Design review of a minibinder against an ArsR-type helix-turn-helix protein

The starting design was a 70-residue minibinder that lay edge to edge with a strand of its target, an HTH arsR-type domain-containing protein from Actinomycetes. All structures and outcomes here are model predictions, untested by experiment.

Target sequence: MKALAHPLRWRILRLCWDRALTNKELSDRLGVAPATVLRHVRALVKQDFLAAEPVRSGTRGALERPYRATGRTWRLGLVDVEGEGLARQVDLAMLAAHRAEVLEAGPNANRETARGTLRLGAASQAELNARMIALITEFVERDEADGEPLSYLWSLVARPER

Starting design: GVNAEVYLHRDNGKYTIILAVDDPKVKGENFYKAEQLMKEVAKELKKNRDDDDKVEKIFESLKKEIKKIL

Structure prediction before any mutation:
Amino acid sequence: MKALAHPLRWRILRLCWDRALTNKELSDRLGVAPATVLRHVRALVKQDFLAAEPVRSGTRGALERPYRATGRTWRLGLVDVEGEGLARQVDLAMLAAHRAEVLEAGPNANRETARGTLRLGAASQAELNARMIALITEFVERDEADGEPLSYLWSLVARPER
Amino acid sequence: GVNAEVYLHRDNGKYTIILAVDDPKVKGENFYKAEQLMKEVAKELKKNRDDDDKVEKIFESLKKEIKKIL
């Protein structure tokens, strides 16, 4: 699980979601040195977030090993027993990766952004979260082969007191 | 059953409860219910974090209850 506490690793997982990519392809897409990418790829493979696929012929006959996301990051629930733990580290890394993806996509790629604040008691928070999860799950299951690939984030945070 | 894993991560003396579900049959409301149980059990684990035998018992009970929920 510590593998997911790194923003670059979330970017690798998102890129490897729909297709298998080699270390070279990831390095080119991310603008990060191949050795650095390989270190992160190895960490993700070790914890089964990426899977190596059979080697394929590349340019000039070189063999290239593609990697695909395994799907183990689908529905993760993480709860720190004490407030500064792995769950918080993973959440912060995922937020940073999402910001990086928005920047990479450019100013014309935004499809929707909603902003706001809420004031809800615990029962209403529970209802909101359950309904949001059910709604998103319905559309995830729709999975249209010719549809535009989209990334989304759902996050509620208690506003700082004072 | 369903394809789900529950485990207890420990790093620098701090515990994190982890639920990973890769089964499309698991309804979102049940995943949320499992997460709420994890939050309640985390309070009990905090009280007992220095007693490895109690931590193990509490966590094993949680695993069984999550499998029933999912």

The binder's second strand formed backbone hydrogen bonds from Tyr15, Ile17, Leu19 and Val21 to target Val81, Val79, Gly77 and Arg75, respectively. Its first helix covered the same target strand, while its first strand reached target Met1, Lys2, Arg72 and Leu86. Each candidate mutated the running best, initially this design.

1. The mutation p.Asp22Glu lengthened a binder loop residue that had no stable target contact. Predicted binding was essentially unchanged, and the mutation was not kept. Glu22 lay near target Asp48, a like charge offering no attraction.

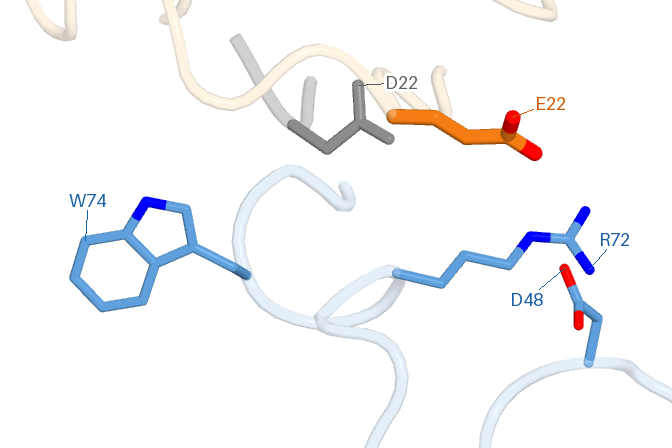
The p.Asp22Glu site, with the old side chain in gray, the new one in orange, and target Asp48, Arg72 and Trp74 in blue. Dashes in these pictures mark polar contacts in a single prediction; the discussion ignores those that don't recur across predictions.

2. In the binder's first helix, p.Gly28Glu+p.Phe31Gln replaced a glycine that grazed target Arg75 and Ile133 and a ring resting on target Arg75 and Leu76. The candidate came out level in the prediction and was set aside. Glu28 formed a salt bridge with Arg75 and a hydrogen bond to target Thr137, while Gln31 hydrogen-bonded to Arg75. These polar gains may have offset the lost aromatic packing.

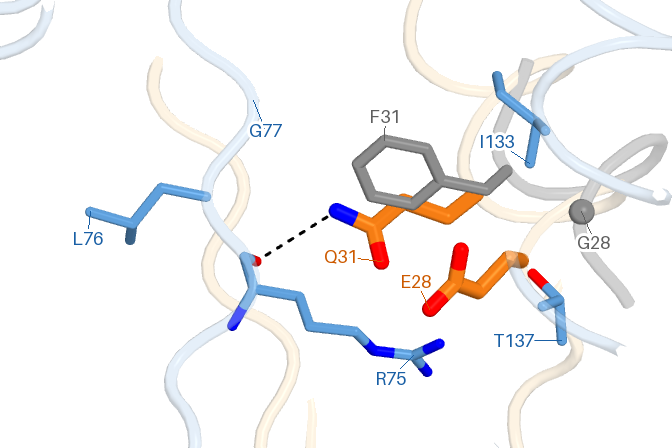
The mutations p.Gly28Glu+p.Phe31Gln beside target Arg75, Leu76, Ile133 and Thr137.

3. With p.Asp22Leu, the unengaged loop aspartate became hydrophobic. The change was computed to be neutral, so the starting design stood. Leu22 only brushed target Arg72, probably burying too little surface to matter.

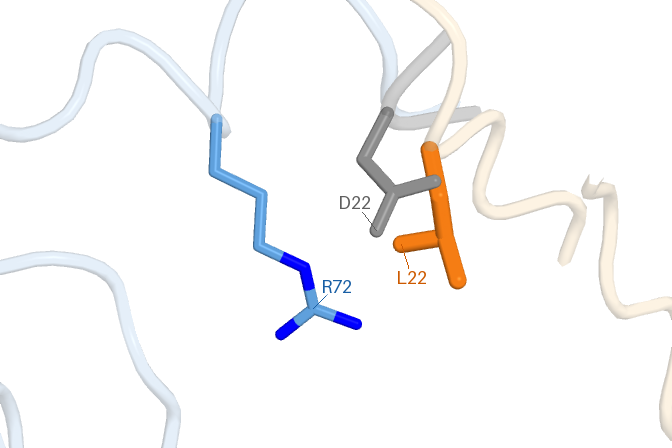
The p.Asp22Leu site near target Arg72, with the old binder laid onto the new pose.

4. The pair p.Asp22Ser+p.Glu35Tyr changed the same aspartate and a helix glutamate lying against target Gly77. It came out ahead in the prediction and became the running best. Tyr35 covered both Gly77 and target Val79, whereas Ser22 merely skimmed target Gly71 and Arg72. A flat ring suits the backbone that a glycine leaves exposed, which could explain the gain, but neither mutation was tried alone.

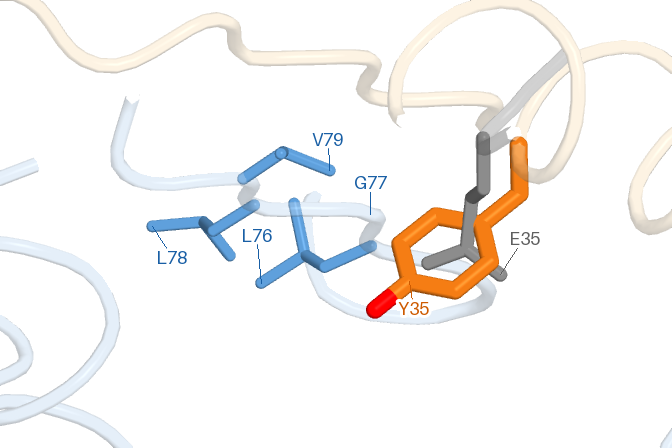
The mutation p.Glu35Tyr with target Leu76, Gly77, Leu78 and Val79.

5. The candidate p.Phe31Ala+p.Lys39Ser shortened two helix residues, the first in contact with target Arg75 and Leu76, the second with target Val79. It was predicted to weaken binding and was dropped. Ala31 and Ser39 scarcely reached the target, and binder Tyr32 shifted from target Ala130 and Ile133 to Ala126. Lost packing without polar compensation was the likely cause, though each mutation's share is unknown.

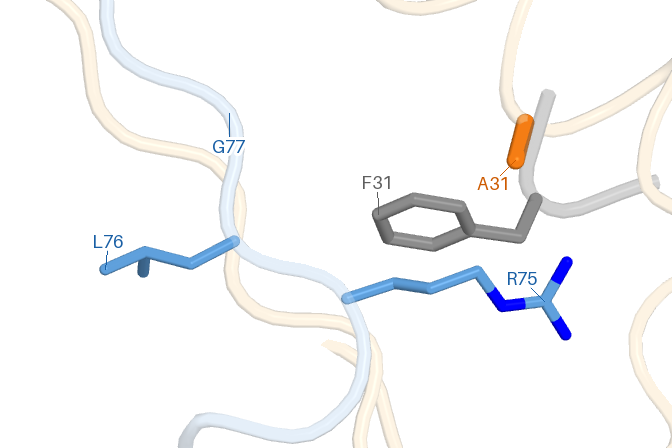
The mutation p.Phe31Ala with target Arg75, Leu76 and Gly77.

6. In p.Leu19Phe+p.Arg49Phe, rings replaced a strand leucine, paired by its backbone with target Gly77, and a loop arginine salt-bridged to target Glu82. This candidate came out far behind in the prediction and was discarded. Phe19 kept the backbone bond, while Phe49 lost the bridge and hardly met Glu82. Binder Lys46 also left target Val81. Poorer packing around the loop or crowding at position 19 may have contributed, but the contacts did not settle which.

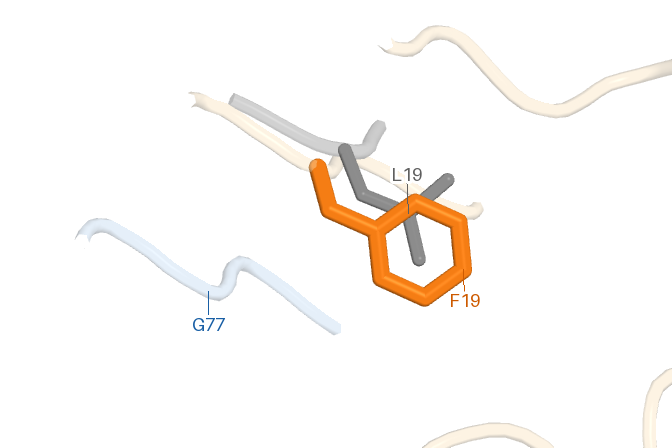
The mutation p.Leu19Phe opposite target Gly77.

7. On the second strand, p.Ala20Leu enlarged a residue that made only glancing contact with target Met1, Arg72, Arg75 and Leu76. The mutation was predicted to strengthen binding and joined Ser22 and Tyr35 in the running best. Leu20 nestled against Met1, Arg72 and Leu76, apparently filling a largely nonpolar space that alanine had left open.

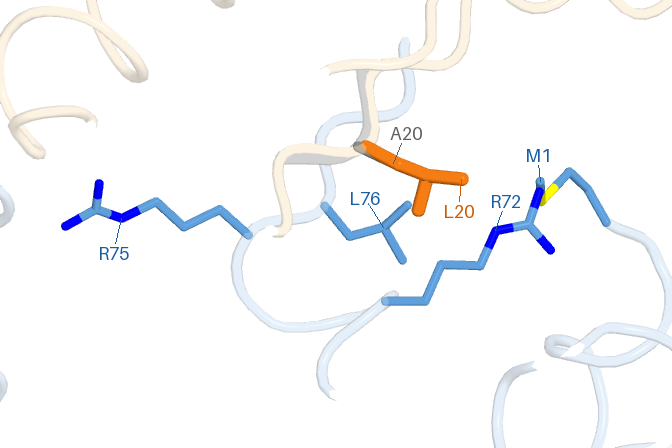
The mutation p.Ala20Leu among target Met1, Arg72, Arg75 and Leu76.

8. The mutation p.Tyr32Ser removed a ring that leaned on Asn129, Ala130 and Ile133 of a target helix. Predicted binding held about steady, and Tyr32 stayed. Ser32 retained only Ala130, but binder Phe31 reached Ile133 and binder Tyr35 hydrogen-bonded to the backbone of target Leu78, perhaps making up the difference.

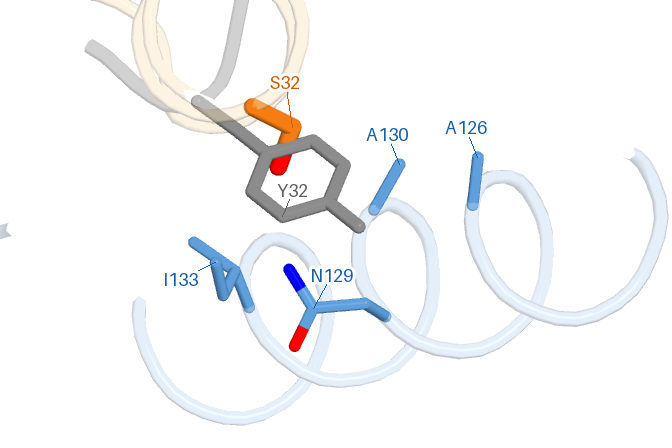
The mutation p.Tyr32Ser with target Ala126, Asn129, Ala130 and Ile133.

9. The mutation p.Arg49Lys exchanged the binder's salt-bridge partner for target Glu82. It made no appreciable difference in the prediction and was not adopted. Lys49 preserved both the packing and the bridge, as might be expected of another long, positive side chain.

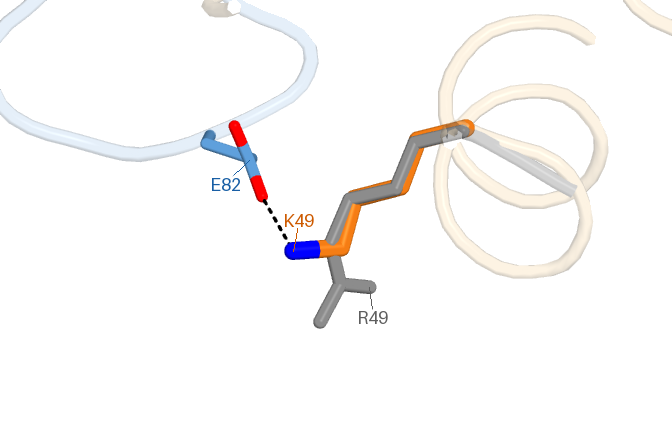
The mutation p.Arg49Lys beside target Glu82.

10. With p.Ile17Thr, a strand residue whose backbone bonded to target Val79 became smaller and more polar. The computed effect was neutral, leaving the running best as it was. Thr17 made the same bond, plausibly because threonine is also beta-branched and sits comfortably in a strand.

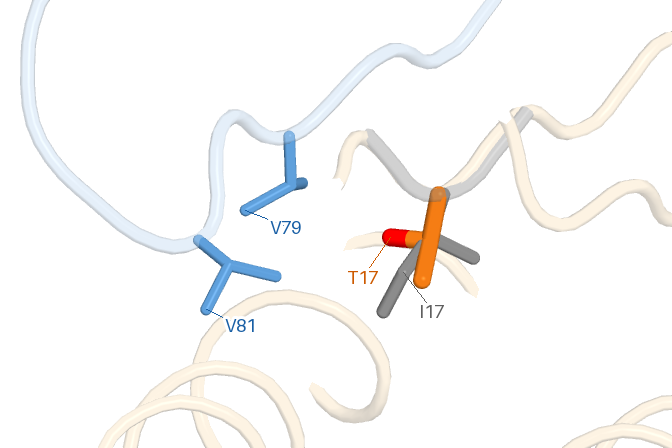
The mutation p.Ile17Thr with target Val79 and Val81.

11. The candidate p.Lys14Tyr+p.Thr16Lys altered two second-strand positions. Lys14 had lightly touched target Glu82, Gly83 and Glu84, while Thr16 had rested on target Leu78 and Leu86 and hydrogen-bonded to Asp80 and the Leu86 backbone. The pair was computed to be strongly unfavorable and was rejected. Tyr14 met Glu82 and Lys16 formed a salt bridge with Asp80, but position 16 lost Leu78 and the bond to Leu86. Binder Tyr7 and His9 also parted from target Met1 and Leu86. Lysine may have been too long for threonine's niche, although Tyr14 could share the responsibility.

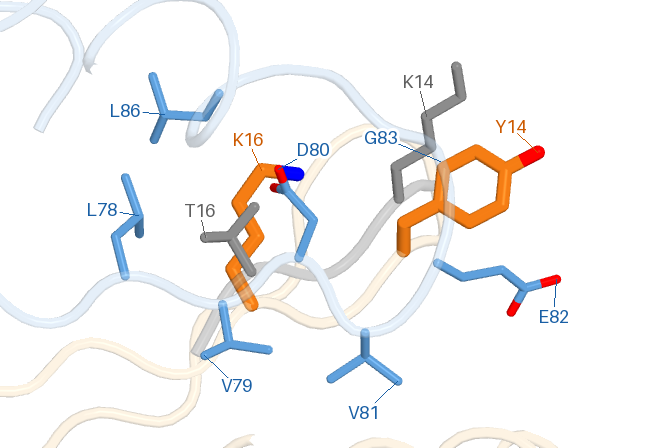
The mutations p.Lys14Tyr+p.Thr16Lys with target Leu78, Asp80, Glu82 and Leu86.

12. In p.Tyr7His+p.Leu45Arg, the residues replaced were a first-strand tyrosine on target Met1 and a helix leucine on target Val81. The candidate came out behind in the prediction and was not kept. Both new side chains retained those partners, so the contacts gave no clear explanation. A charge beside nonpolar Val81 was one possible cost.

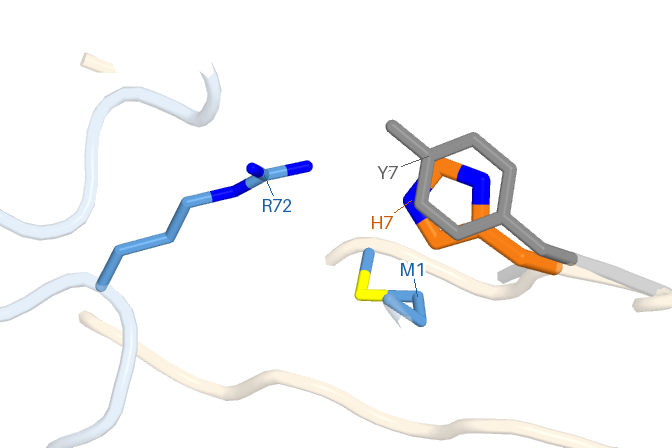
The mutation p.Tyr7His near target Met1 and Arg72.

13. The mutation p.Arg49Met removed the charge that paired with target Glu82. The prediction was roughly a tie, and Arg49 remained. Met49 lay against target Val81 and Glu82, suggesting that a long, flexible side chain sufficed and that the missing bridge alone was unlikely to explain candidate 6.

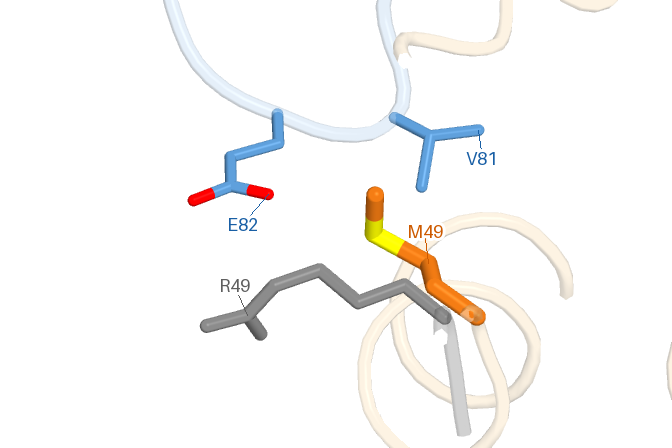
The mutation p.Arg49Met with target Val81 and Glu82.

14. The pair p.Asp11Glu+p.Arg49Lys conserved the charges of two binder residues bridged to target Lys2 and Glu82, respectively. It was predicted to leave binding about the same and was not carried forward. Both salt bridges survived, presumably because flexible side chains absorbed the changes in length.

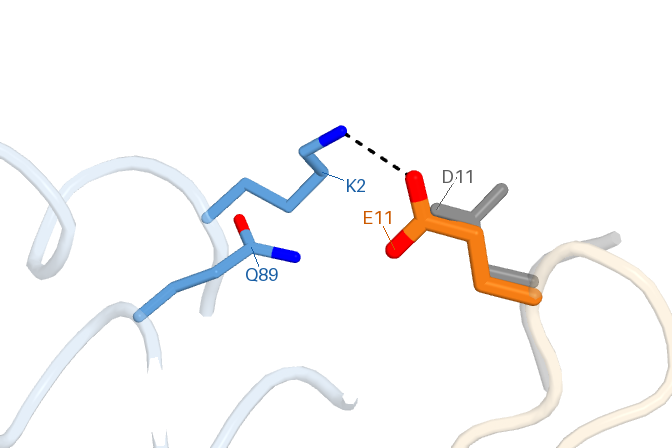
The mutation p.Asp11Glu near target Lys2 and Gln89.

15. The mutation p.Leu45Glu put an acid in place of the leucine against target Val81. It was computed to be unfavorable, so Leu45 stayed. Glu45 still touched Val81. Together with candidate 12, this suggested that a charge of either sign suited this nonpolar contact poorly.

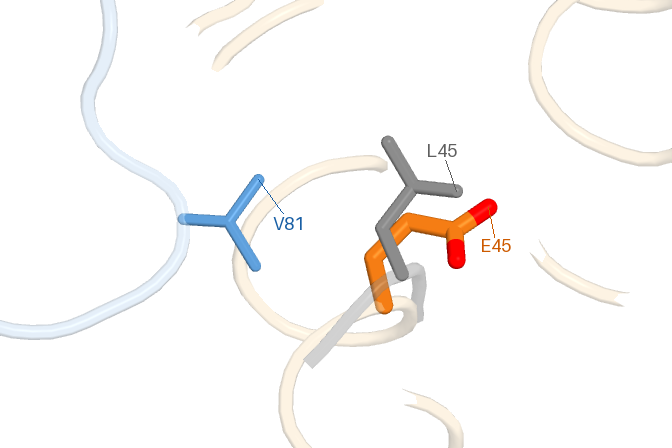
The mutation p.Leu45Glu beside target Val81.

16. The candidate p.Tyr7Phe+p.Phe31Arg changed the tyrosine on target Met1 and the ring on target Arg75 and Leu76. It was predicted to weaken binding and was dropped. Phe7 held no stable contact, and Arg31 only grazed target Trp74, Arg75 and Thr137. Binder Leu20 lost Met1, and binder Tyr35 lost target Gly77. Repulsion between Arg31 and Arg75 may have unsettled the interface, but the two mutations were not separated.

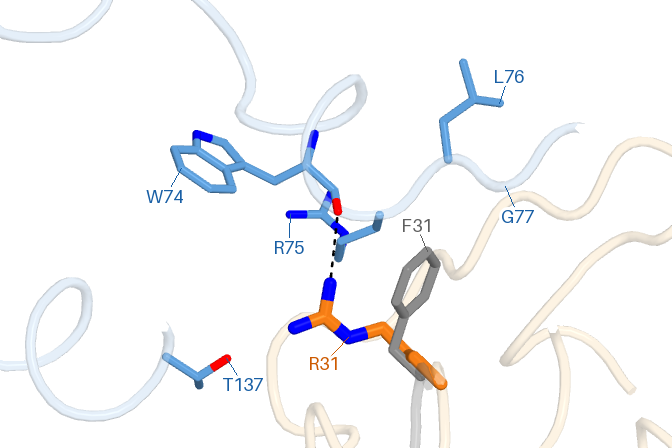
The mutation p.Phe31Arg with target Trp74, Arg75, Leu76 and Thr137.

The best design overall was candidate 7, carrying p.Ala20Leu+p.Asp22Ser+p.Glu35Tyr. It came out far ahead of the start in the prediction, with a confidently modelled interface.

Final design: GVNAEVYLHRDNGKYTIILLVSDPKVKGENFYKAYQLMKEVAKELKKNRDDDDKVEKIFESLKKEIKKIL

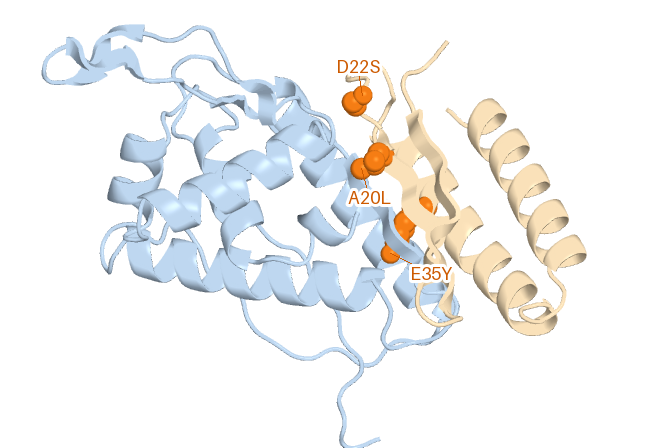
The final complex, with the target in pale blue, the binder in pale orange and the side chains that differ from the start as orange spheres.

For this target, the predictions favor a binder strand paired through positions 15, 17, 19 and 21 with target Arg75 to Val81, surrounded by close nonpolar packing. The clearest preference is for leucine over alanine at binder position 20, against target Met1, Arg72 and Leu76. A nonpolar residue is also favored at 45, against target Val81. Evidence from paired mutations supports tyrosine at 35 (adopted with Ser22), a compact hydrogen-bonding residue at 16, and a side chain at 31 that engages target Arg75.

Binder position 49 accepted arginine, lysine or methionine, while 17, 22 and 32 tolerated the single substitutions tried. The predictions argue against a charge at 45 and, less certainly because the mutations came in pairs, against lysine at 16, alanine or arginine at 31, and phenylalanine at 19 or 49. Neither candidate that added a new salt bridge improved predicted binding.